The starting design was a 123-residue nanobody modelled against a Ner winged helix-turn-helix DNA-binding domain-containing protein from Erythrobacteraceae, possibly just one domain of it. Everything said here about structures and binding was computed, not measured.

Target sequence: MEQHDHIKWLLRTKGTSLSEIAKSLGLSPTGVTQVSKGRARSKRVENAIAEATGLKPSQLWPEKYPQHAETN

Starting nanobody: QVQLVETGGGLVQAGGSLRLSCAASGSTFSNYDMGWFRQAPGKEREFVATIFARGGTTYYADSVKGRFTISRDNGKNMVYLQMHSLKPEDTAIYYCAATLDDRYSSSGYRVYWGQGTQVTVSS

Computed backbone of the complex, before any changes:
């Protein structure tokens, strides 16, 4: 079960969806979905999903947000 | 169509344990993704744990990882939240939630909520 399915579930419990987030940001649903799946990066979209779910980006995409900076 | 009733809340000392139960009725329980949420006084309701119908995958909020365990018994139509190492900040009304699995949401889904059960952790 991918974290993407969990994100969709959490958004549904909040009365929203990835499609609604895409609409509010003026972005394509496909692009937002790829960010949700961890297959694309967008600070705007990641922050919007995190805020809507009530979780931190590090909780939603642990491998994308390590505890120490990747850039040394 | 789904009715949820939480039980097992109560007053407990810090470091203690409680097991919350959520009884589901009215529909095929095994097709529902289930979760626990909580709401502390003066705060927004927050996610605690999820258990998916398909595969039984679980997710936890960072604040409860390692201390809480969600489980389900499809034969008894029950979801459980086993809580250990309780802290005063765990004090809240705990709600059970259900929504149809993605596979079955073809004609509009809704989120079903229980009435909540109070957990109070004293120091």
């Amino acid at each position: 079960m991918e974290q993407h399915d969990h994100i969709k579930w959490l958004l549904r419990t909040k009365g929203t969806s990835l499609s609604e987030i895409a609409k509010s940001l003026g972005l394509s649903p496909t692009g937002v979905t790829q960010v949700s799946k961890g297959r694309a990066r967008s600070k705007r979209v990641e922050n919007a999903i995190a805020e809507a779910t009530g979780l931190k980006p590090s909780q939603l995409w642990p491998e994308k947000y390590p505890q120490h900076a990747e850039t040394n | 169509q789904v009715q949820l009733v939480e039980t097992g809340g109560g007053l407990v000392q810090a470091g203690g344990s409680l097991r919350l139960s959520c009884a589901a009725s009215g529909s095929t329980f095994s097709n529902y993704d289930m979760g626990w949420f909580r709401q502390a006084p003066g705060k927004e309701r927050e996610f605690v744990a999820t258990i998916f119908a398909r595969g039984g995958t679980t997710y936890y909020a960072d604040s409860v990882k390692g201390r809480f365990t969600i489980s389900r018994d499809n034969g008894k139509n029950m979801v459980y939240l086993q809580m250990h190492s309780l802290k005063p900040e765990d004090t809240a009304i705990y709600y059970c939630a259900a929504t149809l699995d993605d596979r079955y949401s073809s004609s509009g889904y809704r989120v079903y909520w229980g009435q909540g059960t109070q957990v109070t952790v004293s120091s």

Numbering runs sequentially along each chain, without an antibody scheme. The nanobody lay against a helix near the target's N-terminus. Its Asp33, Phe37, Thr50, Phe52 and Thr99 surrounded the target's Trp9, while framework Phe47 rested on the target's His6, Leu10 and Leu55. CDR2 reached toward the N-terminus, and CDR3 met the target's Lys8, Arg12 and Thr13. Each candidate was compared with the parent sequence, the best design up to that point.

## Candidate 1: Gly108Arg

Gly108, in CDR3, had no steady contact with the target. Replacing it with arginine left predicted binding about the same, and the parent stayed. The arginine found no lasting partner either, which probably explains the indifference.

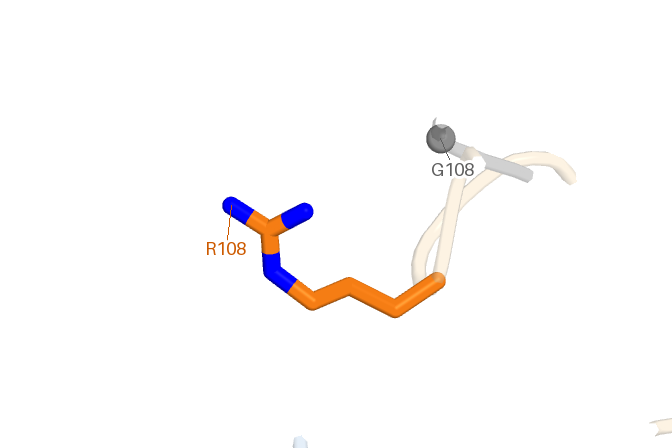
Gly108Arg, with the old binder laid onto the new pose, has no target residue close enough to draw; close-ups show old side chains in gray, new ones in orange and target residues in blue. Here and below, any dashes link polar atoms that lie close in one sampled model; the discussion ignores those that don't recur across predictions.

## Candidate 2: Tyr59Gln/Thr99Arg

Tyr59 in CDR2 lay against the target's Gln3 and His6 and hydrogen-bonded to the backbone of its Glu2; Thr99 in CDR3 touched target Trp9. The pair was predicted to weaken binding and was dropped. No reliable pose emerged, so losing a ring and crowding Trp9 were only possible causes.

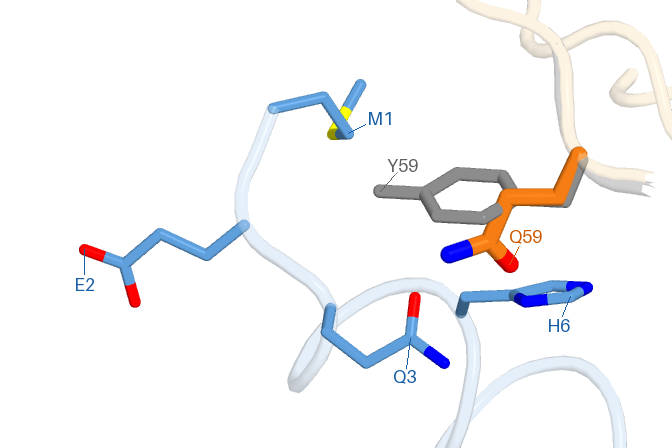
Tyr59Gln, laid onto the parent's pose, with target Met1, Glu2, Gln3 and His6.

## Candidate 3: Thr50Arg/Arg54His

In CDR2, Thr50 touched the target's His6 and Trp9 and hydrogen-bonded to His6, while Arg54 had no regular partner. The calculation showed no clear preference, so the parent was retained. Arg50 preserved the hydrogen bond and added a salt bridge to target Glu2, while His54 stayed unengaged. Phe47 gained target Trp9 but lost Leu55, so gains and losses may have cancelled.

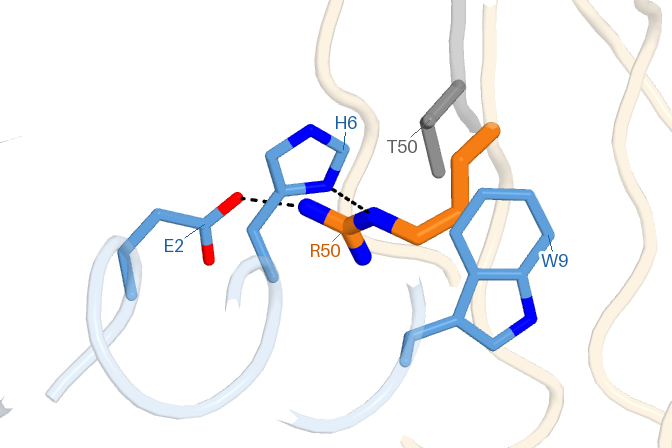
Thr50Arg with target Glu2, His6 and Trp9.

## Candidate 4: Leu100Thr/Val111Ile

In CDR3, Leu100 grazed the target's Arg12 and Val111 rested on its Thr13. These substitutions were expected to hurt and were discarded. The complex could not be modelled with confidence, leaving no contacts to explain the loss.

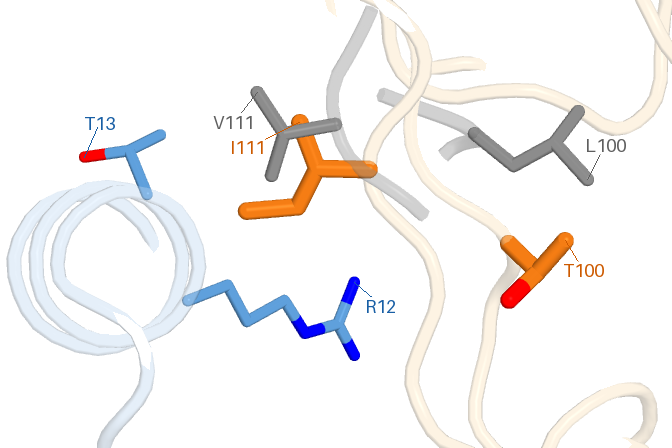
Leu100Thr/Val111Ile with target Arg12 and Thr13.

## Candidate 5: Thr99Gly

This mutation removed a CDR3 side chain that lay against target Trp9. It was predicted to strengthen binding and became the parent. Gly99 only brushed the target's Trp9 and Arg12, but Thr50 gained a hydrogen bond to Trp9 and Val111 now touched that ring, although Phe37 lost it. The vacated space plausibly let the indole settle better among its neighbours.

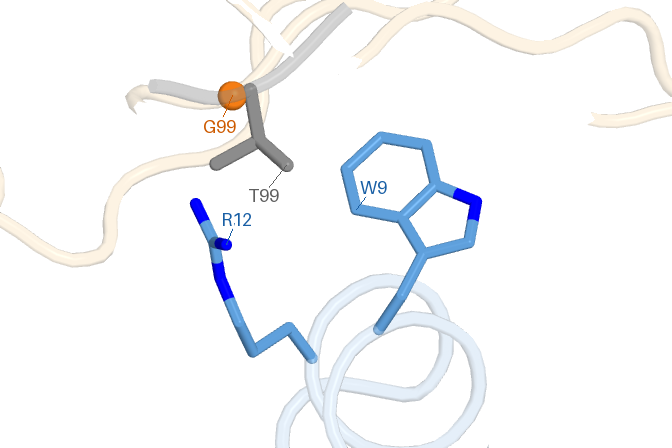
Thr99Gly with target Trp9 and Arg12.

## Candidate 6: Asp33Tyr

Asp33 in CDR1 also bordered target Trp9. With tyrosine there, the nanobody was predicted to bind more tightly, and the mutation was carried forward. Tyr33 touched the same residue, but an uncharged side chain probably suited the indole better than a carboxylate, which is costly to shield from water.

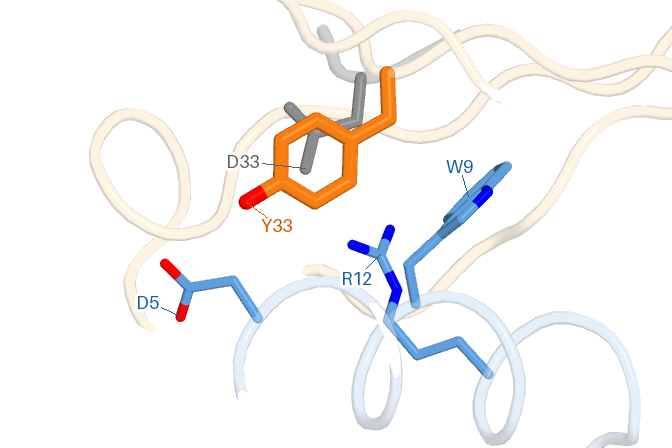
Asp33Tyr with target Asp5, Trp9 and Arg12.

## Candidate 7: Ser106Thr

Ser106 in CDR3 made no sustained contact with the target. Threonine was expected neither to help nor to hurt, and was not adopted. It too stayed clear of the interface, and new contacts between the nanobody's Thr57 and target Glu2 brought no evident benefit.

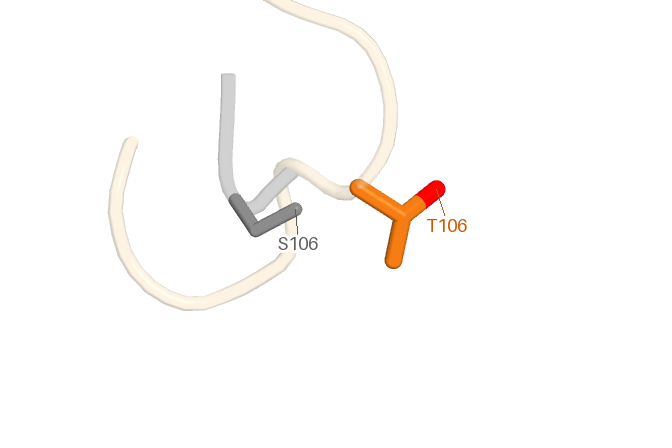
Ser106Thr, with no target residue near enough to draw.

## Candidate 8: Tyr33Lys/Phe52Tyr/Tyr59Ser

Three aromatic residues changed together: Tyr33 on target Trp9, Phe52 on target Asp5 and His6, and Tyr59 on target Gln3 and His6. The calculation strongly disfavored the combination, and the parent stood. Lys33 still touched Trp9, and both Tyr52 and Ser59 hydrogen-bonded to His6. However, Thr50 lost its bond to His6, and the backbone of Leu100 lost one to target Arg12. The new polar contacts apparently could not replace these bonds and the lost ring surfaces, though no single mutation could be blamed.

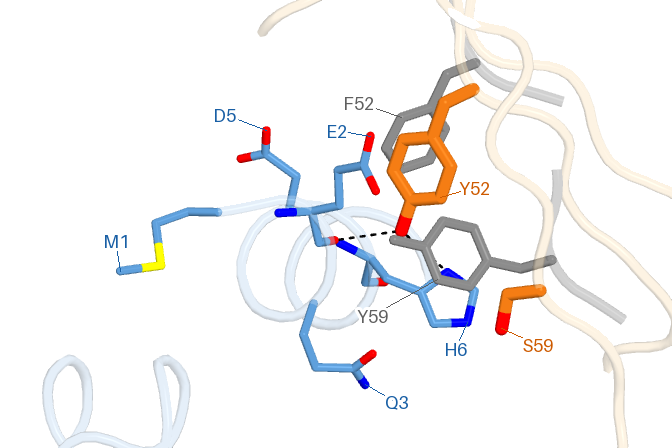
Phe52Tyr/Tyr59Ser with target Met1, Glu2, Gln3, Asp5 and His6.

## Candidate 9: Tyr59Leu

Here Tyr59, which covered the target's Gln3 and His6, was changed alone. Leucine was predicted to weaken binding greatly and was rejected. It retained only His6, the pose shifted, and the Leu100 backbone again lost its bond to target Arg12. Hydrophobicity alone seemed insufficient; a flat ring was probably needed to span Gln3 and His6.

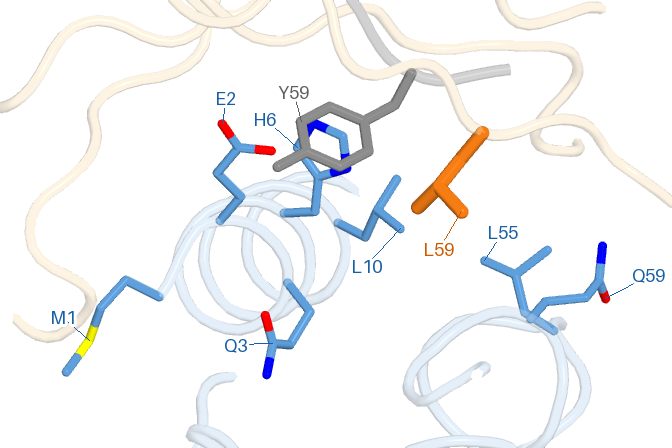
Tyr59Leu with target Met1, Glu2, Gln3, His6, Leu10, Leu55 and Gln59.

## Candidate 10: Tyr33Trp/Asp102Trp

Tyr33 sat against target Trp9, and Asp102 in CDR3 formed salt bridges with the target's Lys8 and Arg12. The double tryptophan was expected to hurt severely and went no further. Its placement was too uncertain to interpret, though excess bulk or the loss of charge pairing could have contributed.

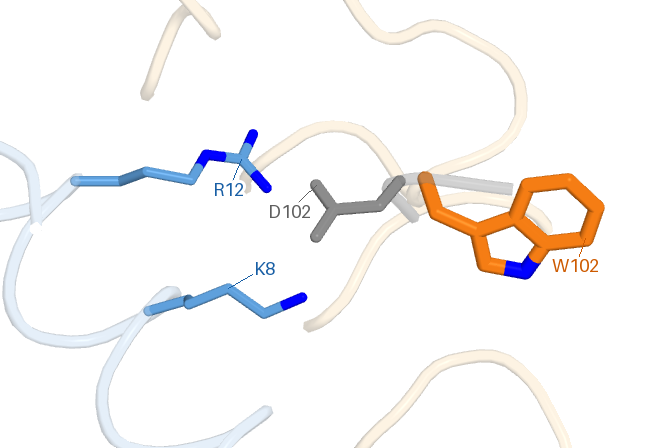
Asp102Trp, laid onto the parent's pose, with target Lys8 and Arg12.

## Candidate 11: Ser105Ala/Tyr109Lys

In CDR3, Ser105 had no steady partner and Tyr109 only skimmed target Arg12. The calculation favored this pair, which became the parent. Ala105 and Lys109 were no more engaged than their predecessors, so local contacts did not explain the gain. Elsewhere, Thr57 hydrogen-bonded to target Glu2 and Tyr59 to target Gln3.

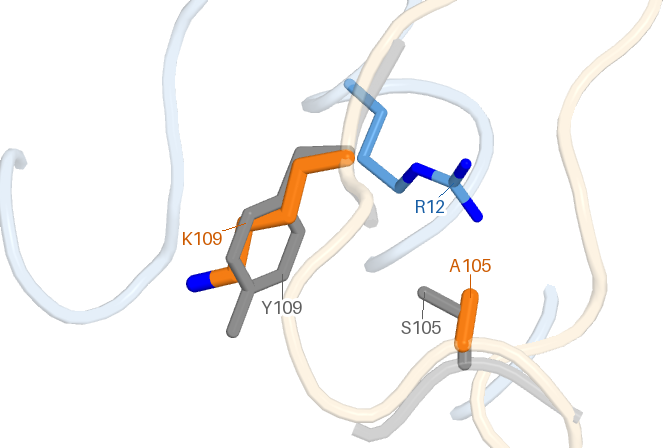
Ser105Ala/Tyr109Lys with target Arg12.

## Candidate 12: Met34Val/Ser107Gly

Met34 in CDR1 made marginal contact with target Trp9, and Ser107 in CDR3 had no stable contact. Tighter binding was predicted, and both mutations were kept. Neither position gained contacts, and Asp102 lost its salt bridge to target Lys8. An indirect effect on loop shape was possible, but the contacts offered no explanation.

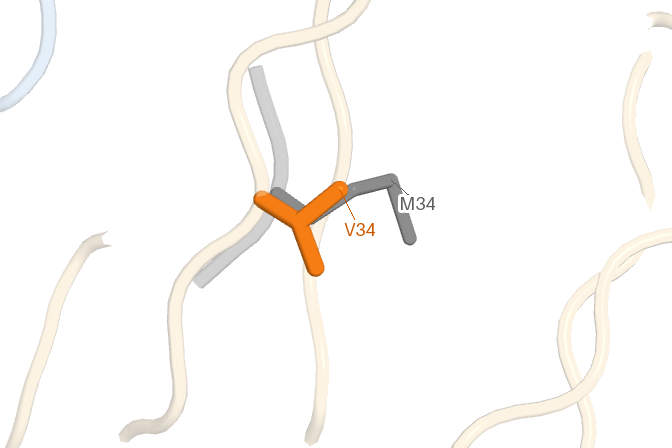
Met34Val, with no target residue within drawing range.

## Candidate 13: Phe52Gly/Gly99Gln

Phe52 covered the target's Glu2, Asp5 and His6, whereas Gly99 hardly reached its Trp9 and Arg12. This candidate was predicted to bind much more weakly and was set aside. Gly52 retained only faint contact, Gln99 pressed against Trp9, and the Leu100 backbone bond to Arg12 disappeared. Stripping a ring from His6 and refilling the space beside Trp9 may both have been costly.

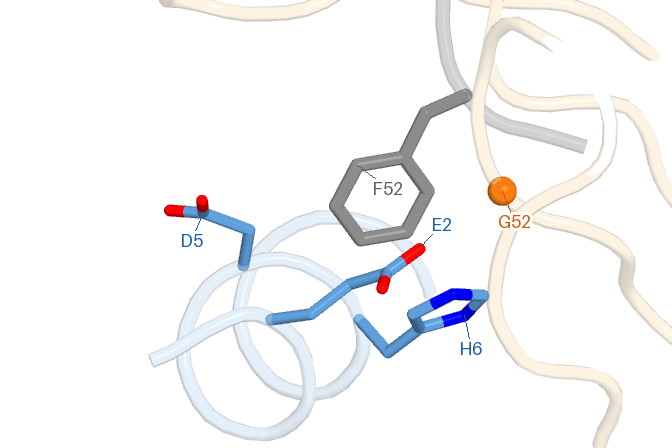
Phe52Gly with target Glu2, Asp5 and His6.

## Candidate 14: Tyr33Ile/Tyr59Phe/Ser106Thr

Tyr33 touched target Trp9, and Ser106 remained unengaged. Tyr59 lay on the target's Gln3 and His6, hydrogen-bonding to the Gln3 backbone. The three mutations were expected to help and formed the new parent. Ile33 maintained contact with Trp9, while Phe59 kept Gln3 and His6 and added target Met1, which the nanobody's Arg103 also reached. The credit could not be divided, but the result suggested that position 59 needed its ring more than its hydroxyl, and that position 33 need not be aromatic.

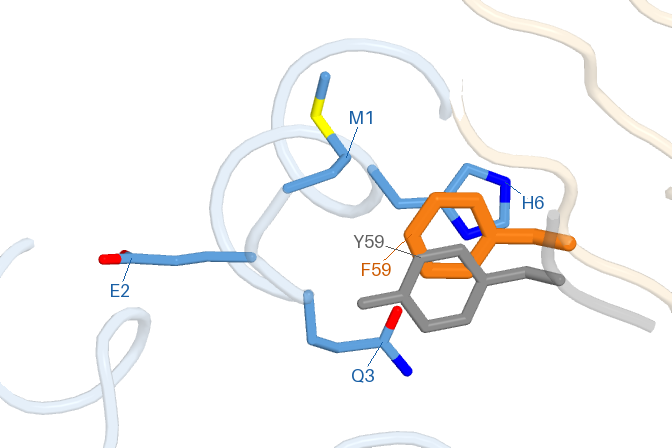
Tyr59Phe with target Met1, Glu2, Gln3 and His6.

## Candidate 15: Thr50Val/Gly108Lys

Thr50 hydrogen-bonded to target His6 and touched Trp9, while Gly108 now grazed target Arg12. The calculation disfavored the pair, leaving the parent in place. Val50 kept Trp9 but lost His6, Lys108 had no steady partner, and CDR2 let go of target Met1. Salt bridges regained by Asp102 did not compensate. The missing hydrogen bond was a likely cause, since arginine had preserved it and been tolerated.

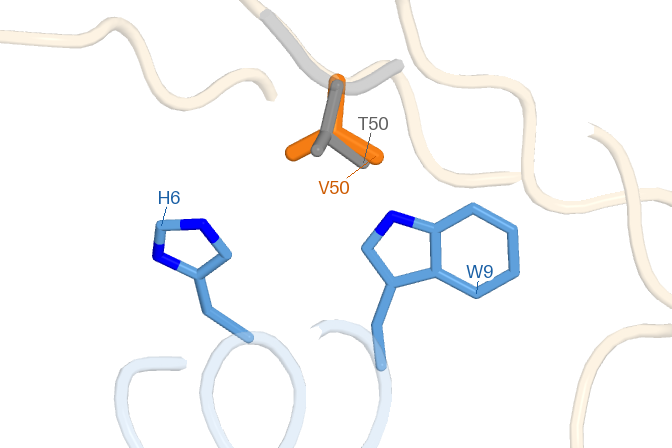
Thr50Val with target His6 and Trp9.

## Candidate 16: Ala98Met/Val111Gln

In CDR3, Ala98 lightly touched target Trp9, and Val111 nestled against the target's Trp9, Arg12 and Thr13. Binding was predicted to weaken sharply, and the candidate was abandoned. Met98 stayed peripheral, while Gln111 hydrogen-bonded to the Arg12 backbone but gave up Trp9 and Thr13. CDR2 also lost target Met1. Together with the earlier isoleucine, this hinted at a site fitted to valine, although neither substitution was tested alone.

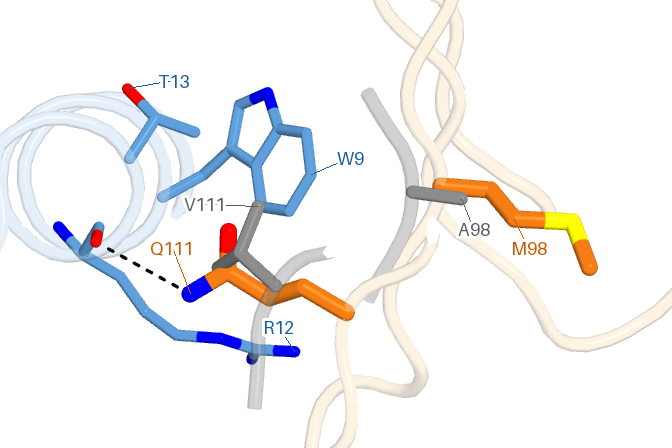
Ala98Met/Val111Gln with target Trp9, Arg12 and Thr13.

## Candidate 17: Gly108Ile

Gly108 lay just within reach of target Arg12. Isoleucine made no appreciable difference to predicted binding and was not retained. Its contact was equally faint, consistent with a position at the margin of the interface.

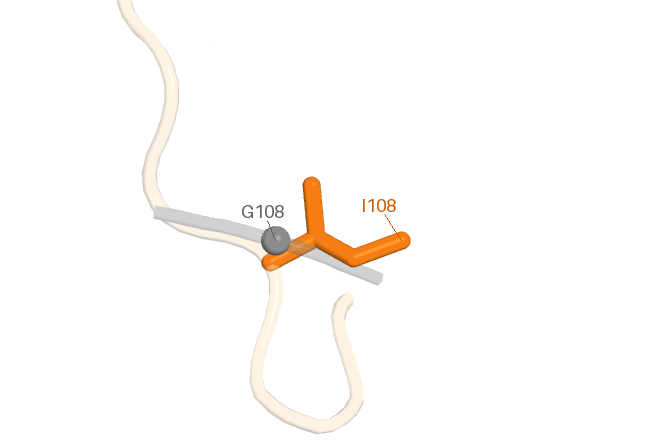
Gly108Ile, with no target residue close enough to show.

## The final design and the target's preferences

The best design was candidate 14: QVQLVETGGGLVQAGGSLRLSCAASGSTFSNYIVGWFRQAPGKEREFVATIFARGGTTFYADSVKGRFTISRDNGKNMVYLQMHSLKPEDTAIYYCAAGLDDRYATGGKRVYWGQGTQVTVSS

It differed from the start by Asp33Ile/Met34Val/Tyr59Phe/Thr99Gly/Ser105Ala/Ser106Thr/Ser107Gly/Tyr109Lys. It was predicted to bind far more tightly, with a confidently modelled interface.

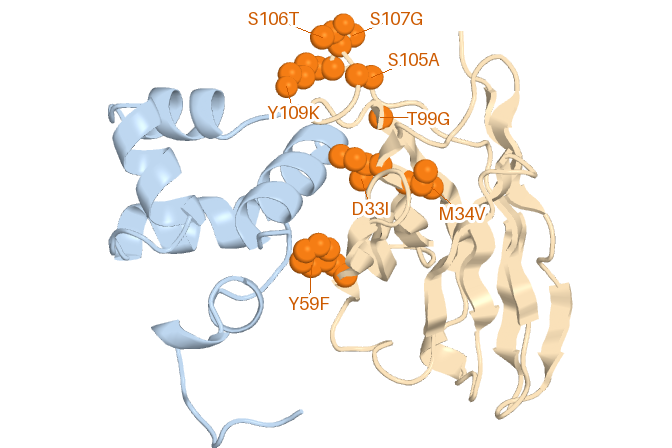
The final complex, with the target in pale blue, the binder in pale orange and side chains that differ from the start as orange spheres.

The predictions favored a close-fitting, largely nonpolar surface around the target's Trp9, with isoleucine or tyrosine at nanobody position 33, valine at 111 and glycine at 99 to leave room. Around the target's His6 and N-terminus, they favored aromatic rings at nanobody positions 52 and 59 and a hydrogen-bonding side chain at 50. Framework Phe37 and Phe47, never varied, covered the target's Leu10, Thr13 and Leu55 between them, while the backbones of Leu100 and Lys109 bonded to target Arg12. Nanobody positions 106 and 108 appeared permissive.

The calculation most clearly disfavored losing the ring at nanobody position 59. Evidence from combined mutations also argued against long side chains at 99, larger ones at 111, removing the ring at 52, losing the hydrogen bond at 50, and placing tryptophan at both 33 and 102. Extra salt bridges or hydrogen bonds were not predicted to make up for poorer packing around the target's His6 and Trp9.